# Nanobody mutations against a cupin domain-containing protein

The target is a cupin domain-containing protein from Bacillota.

Target sequence: MEIVKKEHFFDGAGHVIFKHLLTNEQLNEKCRVYAEVTLEPGCEIGYHVHHGDAETFYILSGEGEFNDNGTVRIIKKGDVTYTPSNVGHSLINKGSANLVLMALIIYD

Starting nanobody, numbered sequentially along the chain: QLQLVESGGGLVQAGGSLRLSCTASGSGYVMGWFRQGPGKEREFVAVISHSGGPKYYVDSVKGRFTISRDNAKNTLYLQMNSLKSEDTAVYYCAAYELRMYGFPYWGKGTRVTVSS

Backbone model:
């Protein structure tokens, strides 16, 4: 398990904390990312587009403002998002508690 | 630092074919092609897994372009057939390794001009 902190991820505010649950060898090209992700208050996964892969967020705690291909909505504990290839998204924590989610990126 | 060097660009008539190459300074990367036409934003073209199995193409090139790789040579290819004037662009090789987001590694590009 590896913990990585990325500043201004996709030009987003603050930082993103990734807890990578699998090594590259264990991922074995079956998926690109399987990680627990933490956004502290004010932190953002900046807007980005997926190419040849798709991303799911499963929200474990907290809430965030999710931009789904230009349409903004609030997501919270228990919610699931799915962003297919050629579609963009972003997520920002405008609240006061940590936003914690599971991220999975699978190949097309 | 991974280095990516494209080659094979040039001038070709519409309906023609061209093969681009990209040599990587290391192995184990997912690799792809992007392009930037005159006055346009850079756009995705195709991507291939590091094993060479799974591939994905933007709709506008499906059936005309084929992405492939030779891992013994750390070389990525793009076979471009049935070329159209809208395919005119600088073509960029790009890459990432697993657990990374986006494409952090880029070549300097190779110019393709499709004349009518």
């Amino acid at each position: 398990m590896e913990i990585v902190k990325k500043e201004h991820f996709f030009d987003g505010a603050g930082h993103v904390i990734f807890k990578h649950l699998l090594t590259n060898e264990q991922l074995n090209e079956k998926c690109r990312v399987y990680a627990e992700v933490t956004l502290e208050p004010g932190c953002e996964i900046g807007y980005h587009v997926h190419h040849g892969d798709a991303e799911t967020f499963y929200i474990l705690s907290g809430e965030g403002e999710f931009n789904d291909n230009g349409t903004v909505r609030i997501i919270k504990k228990g919610d699931v998002t799915y962003t297919p290839s050629n579609v963009g998204h972003s997520l920002i924590n405008k609240g006061s508690a940590n936003l914690v989610l599971m991220a999975l990126i699978i190949y097309d | 630092q991974l280095q990516l060097v494209e080659s094979g660009g040039g001038l070709v008539q519409a309906g023609g074919s061209l093969r681009l190459s990209c040599t990587a300074s290391g192995s184990g990367y997912v690799m792809g092609w992007f392009r930037q036409g005159p006055g346009k934003e850079r756009e995705f073209v195709a991507v291939i897994s590091h094993s060479g199995g799974p591939k994905y193409y933007v709709d506008s090139v499906k059936g005309r372009f084929t992405i492939s790789r030779d891992n013994a040579k750390n070389t990525l290819y793009l076979q471009m057939n049935s070329l159209k004037s809208e395919d005119t662009a600088v073509y960029y090789c790009a890459a990432y390794e697993l657990r990374m987001y986006g494409f952090p590694y880029w070549g300097k590009g190779t110019r393709v001009t499709v004349s009518s």

All structures and binding effects here are computed estimates that experiments would still need to confirm.

## Step 1: G102E

Q: Is it true that G102E would leave binding unaffected?

A: Yes, predicted binding is essentially unaffected. The binder's Gly102 hydrogen-bonds through its backbone to target Arg32. Glutamate instead lies against target Phe9 and Phe10 and bonds to the Phe10 backbone, apparently an even trade. The starting design is kept.

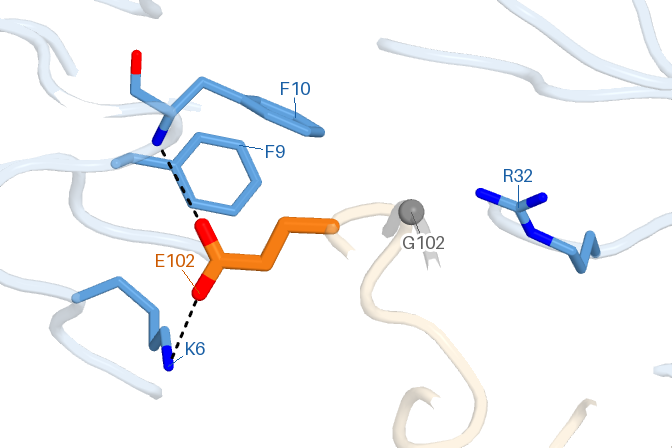
G102E, with the old residue gray, the new one orange, and target Lys6, Phe9, Phe10 and Arg32 blue. The close-ups each come from a single predicted structure, whose polar contacts are dashed; only those that persist from model to model count as bonds in the text.

## Step 2: V47M

Q: Is binding better after V47M, or not?

A: Not better; it is predicted to be about the same. The binder's Val47 only grazes target His51 and Gly52. The longer methionine settles against Gly52, which seems to add little. Valine stays.

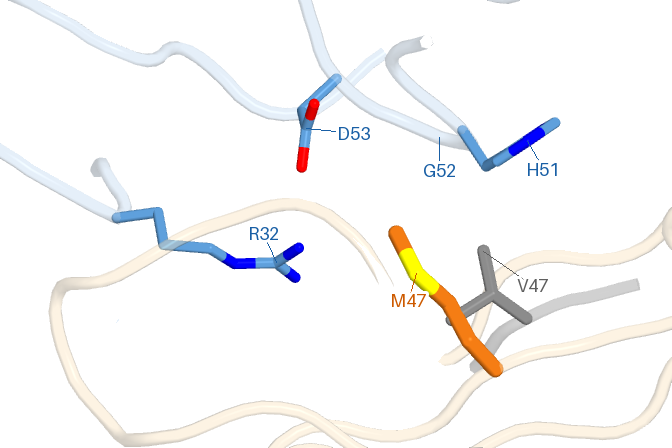
V47M with target Arg32, His51, Gly52 and Asp53.

## Step 3: R99G

Q: Is binding impaired by R99G?

A: Yes, predicted binding is impaired. The binder's Arg99 forms a salt bridge with target Glu2, rests against His20, Asn24 and Leu27, and hydrogen-bonds to Asn24. The glycine variant cannot be placed reliably on the target, plausibly for lack of those contacts. Arginine stays.

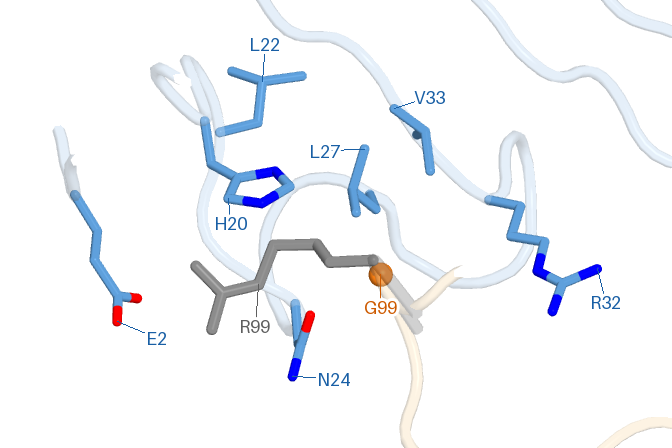
R99G with target Glu2, His20, Asn24 and Leu27.

## Step 4: P54S

Q: What is the predicted outcome of P54S for complex formation?

A: Complex formation is predicted to be strongly favoured. Neither residue touches the target steadily. Elsewhere, binder Tyr96 gains a hydrogen bond to target Tyr107, while binder Ser49 loses one to target Glu29. Removing proline's backbone constraint may let the nanobody seat better, though contacts alone don't explain the gain. This becomes the best design so far.

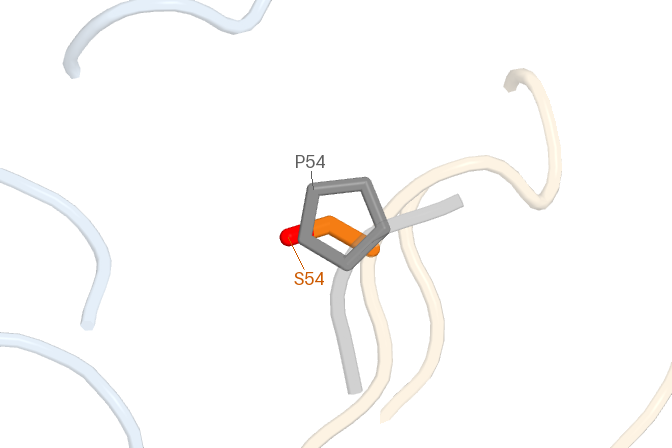
P54S, with no target residue close enough to draw.

## Step 5: Y56D

Q: Is it true that Y56D would leave binding unaffected?

A: No, predicted binding drops. The binder's Tyr56 lies against target His51, Gly52, Ser85 and Asp108 and hydrogen-bonds to Ser85 and Asn86. Aspartate keeps those bonds but fits only against Gly52, with its negative charge near Asp108. Lost packing and repulsion probably both contribute. Tyrosine stays.

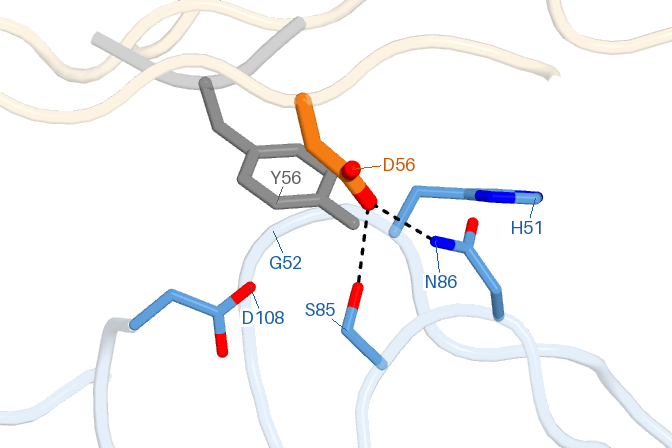
Y56D with target His51, Gly52, Ser85, Asn86 and Asp108.

## Step 6: R99K

Q: Is binding better after R99K, or not?

A: Not better; it is predicted to be far worse. Lysine keeps the salt bridge to target Glu2 but hydrogen-bonds to the target's Leu22 backbone instead of Asn24. Binder Tyr96 also loses its bond to target Tyr107. Positive charge alone seems insufficient without arginine's broad, hydrogen-bonding tip. Arginine stays.

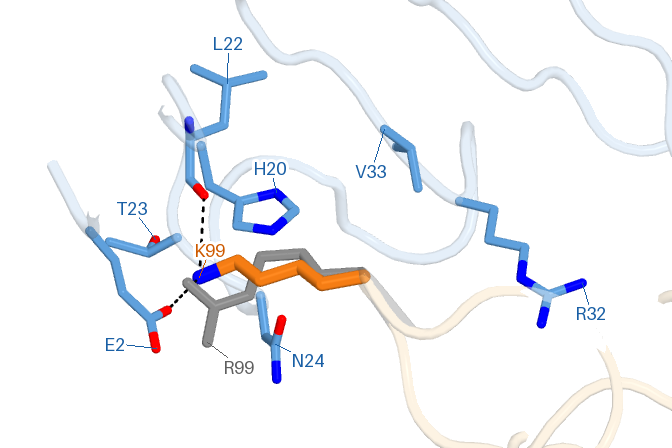
R99K with target Glu2, His20, Leu22, Thr23 and Asn24.

## Step 7: Y96R

Q: Is binding impaired by Y96R?

A: Yes, predicted binding is severely impaired. The binder's Tyr96 leans on target Arg32 and hydrogen-bonds to Tyr107. The arginine variant yields no trustworthy model of the complex, so repulsion from Arg32 is only a possible cause. Tyrosine stays.

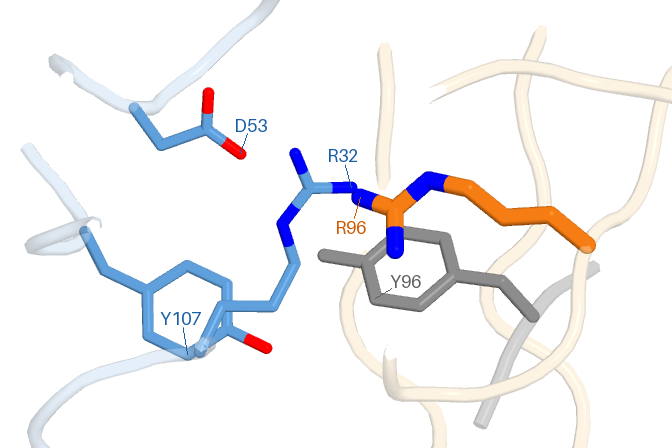
Y96R with target Arg32, Asp53 and Tyr107.

## Step 8: H50R

Q: What is the predicted outcome of H50R for complex formation?

A: Complex formation is predicted to be disfavoured. Arginine keeps histidine's backbone hydrogen bond to target Glu29 and adds packing and a salt bridge there. However, binder Ser51 loses its side-chain bond to Glu29, and binder Tyr96 its bond to target Tyr107. The new charge pair may displace more useful interactions. Histidine stays.

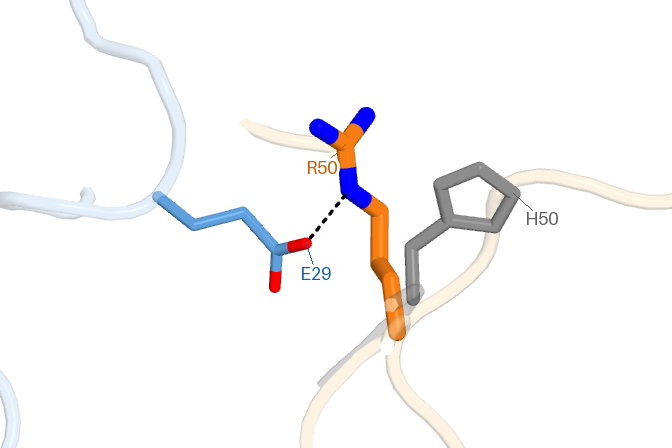
H50R with target Glu29.

## Step 9: L98I

Q: Is it true that L98I would leave binding unaffected?

A: No, predicted binding drops sharply. The binder's Leu98 nestles among target Asn24, Leu27, Glu29 and Tyr107, whereas isoleucine reaches only Asn24. Binder Arg99 and Met100 lose their backbone bonds to target Arg32, and binder Tyr96 its bond to Tyr107. Branching nearer the backbone probably shifts the loop. Leucine stays.

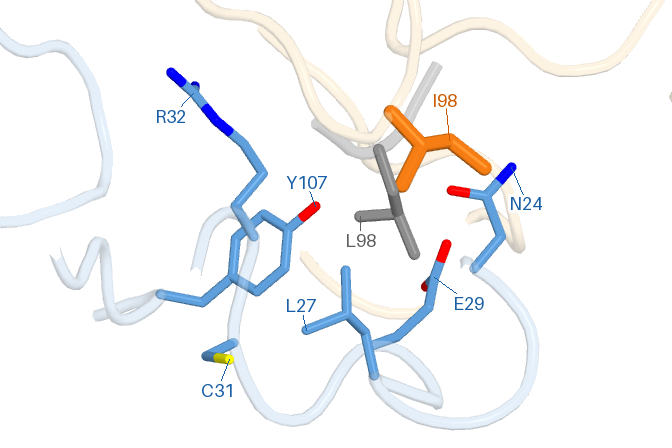
L98I with target Asn24, Leu27, Glu29, Arg32 and Tyr107.

## Step 10: R99G

Q: With Ser54 now in the binder, is binding better after R99G, or not?

A: It is predicted to be far worse than in the best design so far. Glycine has no side chain to replace arginine's contacts with target Glu2, His20, Asn24 and Leu27, which may be why no dependable bound arrangement emerges here either. Arginine stays.

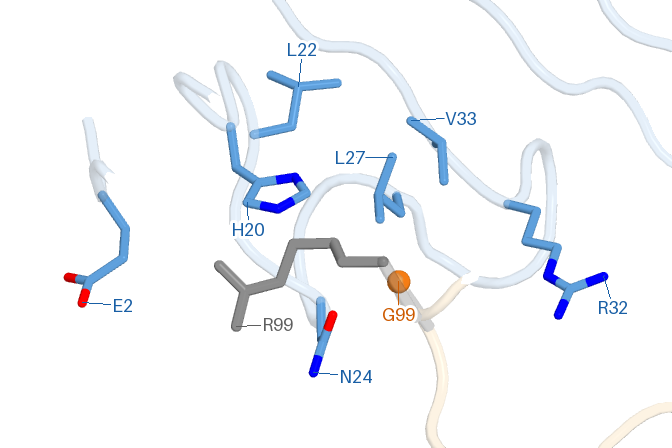
R99G with target Glu2, His20, Asn24, Leu27 and Arg32.

## Step 11: M100E

Q: Is binding impaired by M100E?

A: Not at all; predicted binding is enhanced. Both methionine and glutamate engage target Arg32 only through a backbone hydrogen bond, so the contacts don't explain the gain. Glu100 joins Ser54 in the best design so far.

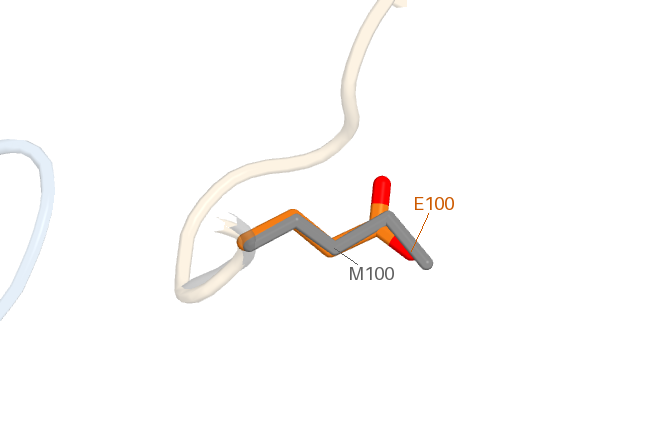
M100E, with no target residue near enough to be shown.

## Step 12: S51K

Q: What is the predicted outcome of S51K for complex formation?

A: Complex formation is predicted to be strongly disfavoured. The binder's Ser51 holds target Glu29 through both backbone and hydroxyl. Lysine keeps the backbone bond, but its side chain lies along Glu29 and bonds to target Asn28. Although binder Ser49 and His50 gain bonds to Glu29, binder Leu98 loses contact with target Leu27 and Glu29, and binder Tyr96 its bond to target Tyr107. The long side chain seems to disturb the fit. Serine stays.

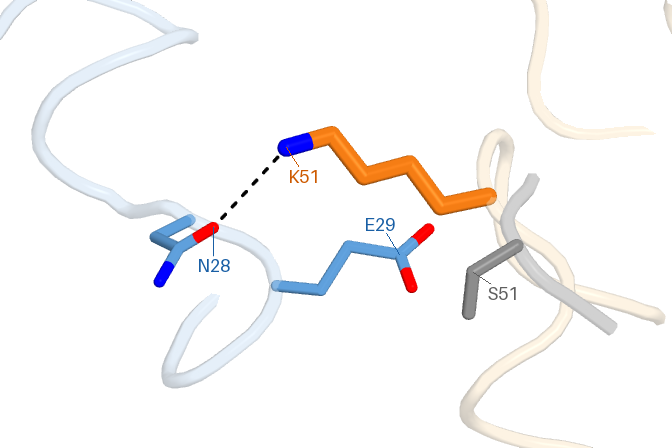
S51K with target Asn28 and Glu29.

## Step 13: Y56L

Q: Is it true that Y56L would leave binding unaffected?

A: No, predicted binding falls steeply. Leucine still touches target Gly52 but loses tyrosine's packing against target His51 and Asp108 and its hydrogen bonds to Ser85 and Asn86. Like aspartate, it seems unable to replace the broad ring. Tyrosine stays.

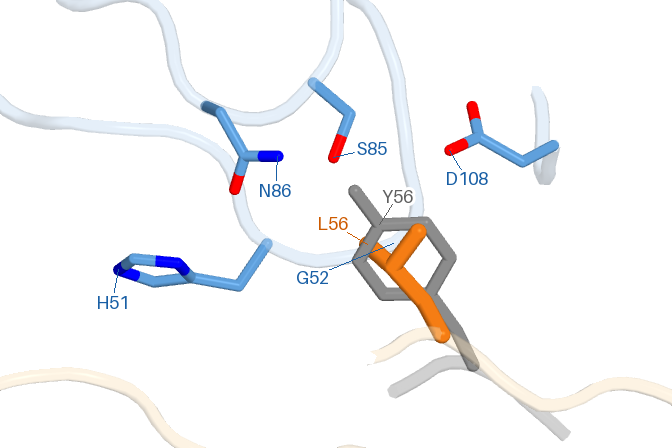
Y56L with target His51, Gly52, Ser85, Asn86 and Asp108.

## Step 14: S49T

Q: Is binding better after S49T, or not?

A: Better, yes, and by a large predicted margin. The binder's Ser49 only brushes target Glu29, while threonine fits against Glu29 and Tyr107, its extra methyl group probably filling a gap. Binder Tyr56 meanwhile trades packing against target His51 for Ser85 and loses its hydrogen bonds to Ser85 and Asn86, suggesting that they are dispensable. Thr49 enters the best design so far.

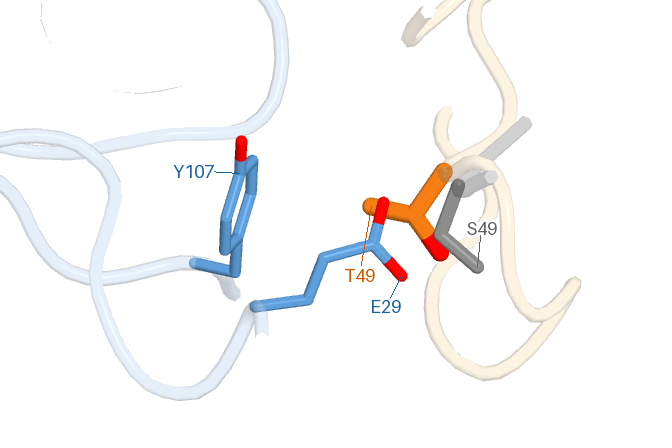
S49T with target Glu29 and Tyr107.

## Step 15: G102Y

Q: Is binding impaired by G102Y?

A: Yes, predicted binding is impaired. Tyrosine loses glycine's backbone bond to target Arg32 and only skims that residue and target Lys6. Binder Tyr101 picks up a backbone bond to Arg32, but binder Phe34 loses contact with target His51. The added ring apparently offers too little in return. Glycine stays.

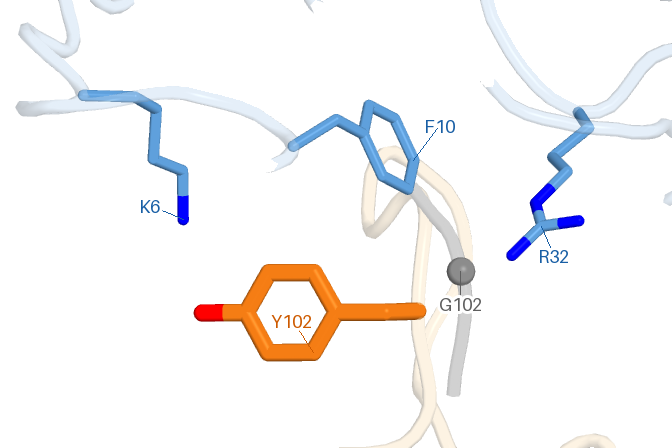
G102Y with target Lys6, Phe10 and Arg32.

## Step 16: G102R

Q: What is the predicted outcome of G102R for complex formation?

A: Complex formation is predicted to be strongly disfavoured. Arginine touches target Phe10 and forms a salt bridge with Asp11, but loses the backbone bond to Arg32. Despite some gains elsewhere, binder Phe34, Thr49 and Tyr96 lose contacts with target His51, Glu29 and Tyr107, respectively. Since glutamate is tolerated in the starting design, positive charge near Arg32 may matter more than size. Glycine stays.

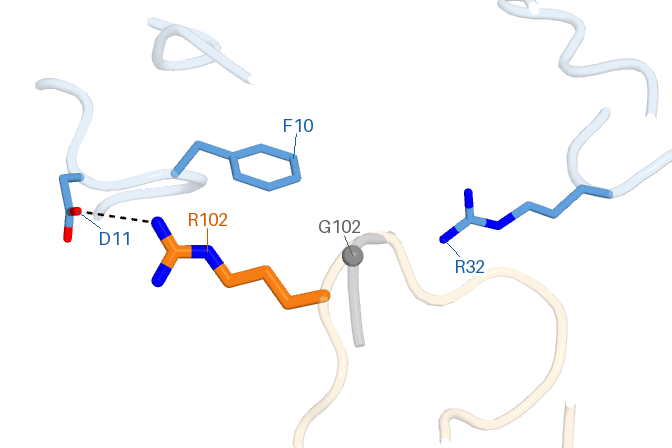
G102R with target Phe10, Asp11 and Arg32.

## What the predictions favour

The best design overall carries S49T, P54S and M100E and is predicted to bind far better than the start.

Final sequence: QLQLVESGGGLVQAGGSLRLSCTASGSGYVMGWFRQGPGKEREFVAVITHSGGSKYYVDSVKGRFTISRDNAKNTLYLQMNSLKSEDTAVYYCAAYELREYGFPYWGKGTRVTVSS

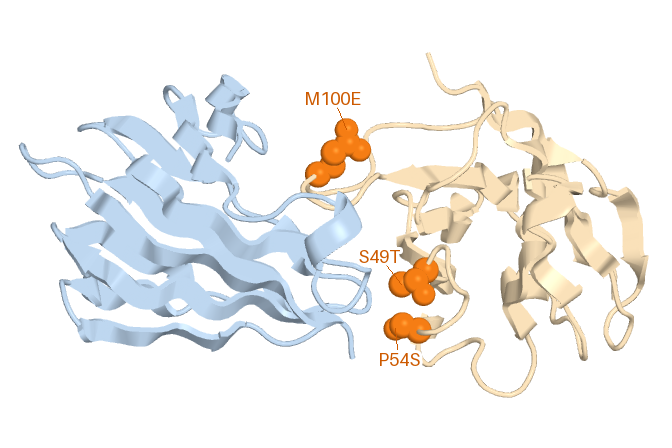
The final complex, with the target pale blue, the binder pale orange and the mutated side chains as orange spheres.

The predictions favour a binder loop with tyrosine at 96 against target Arg32 and Tyr107, leucine at 98 beside target Leu27, and arginine at 99 reaching target Glu2 and Asn24. Binder Tyr101 sits in a largely hydrophobic pocket and bonds to target Glu55, while binder Phe34 and Phe44 meet target His51, though no mutation tests these residues.

Around target Glu29, the favoured binder residues are polar and modest in size: Thr49, His50 and Ser51. The predictions also prefer tyrosine's ring at 56, serine over proline at 54 and glutamate over methionine at 100, and nothing tried beats glycine at 102.

They argue against long, positive side chains at 50, 51, 96 and 102, even where a salt bridge forms, and against seemingly conservative swaps at 98 and 99, where exact shape appears to matter.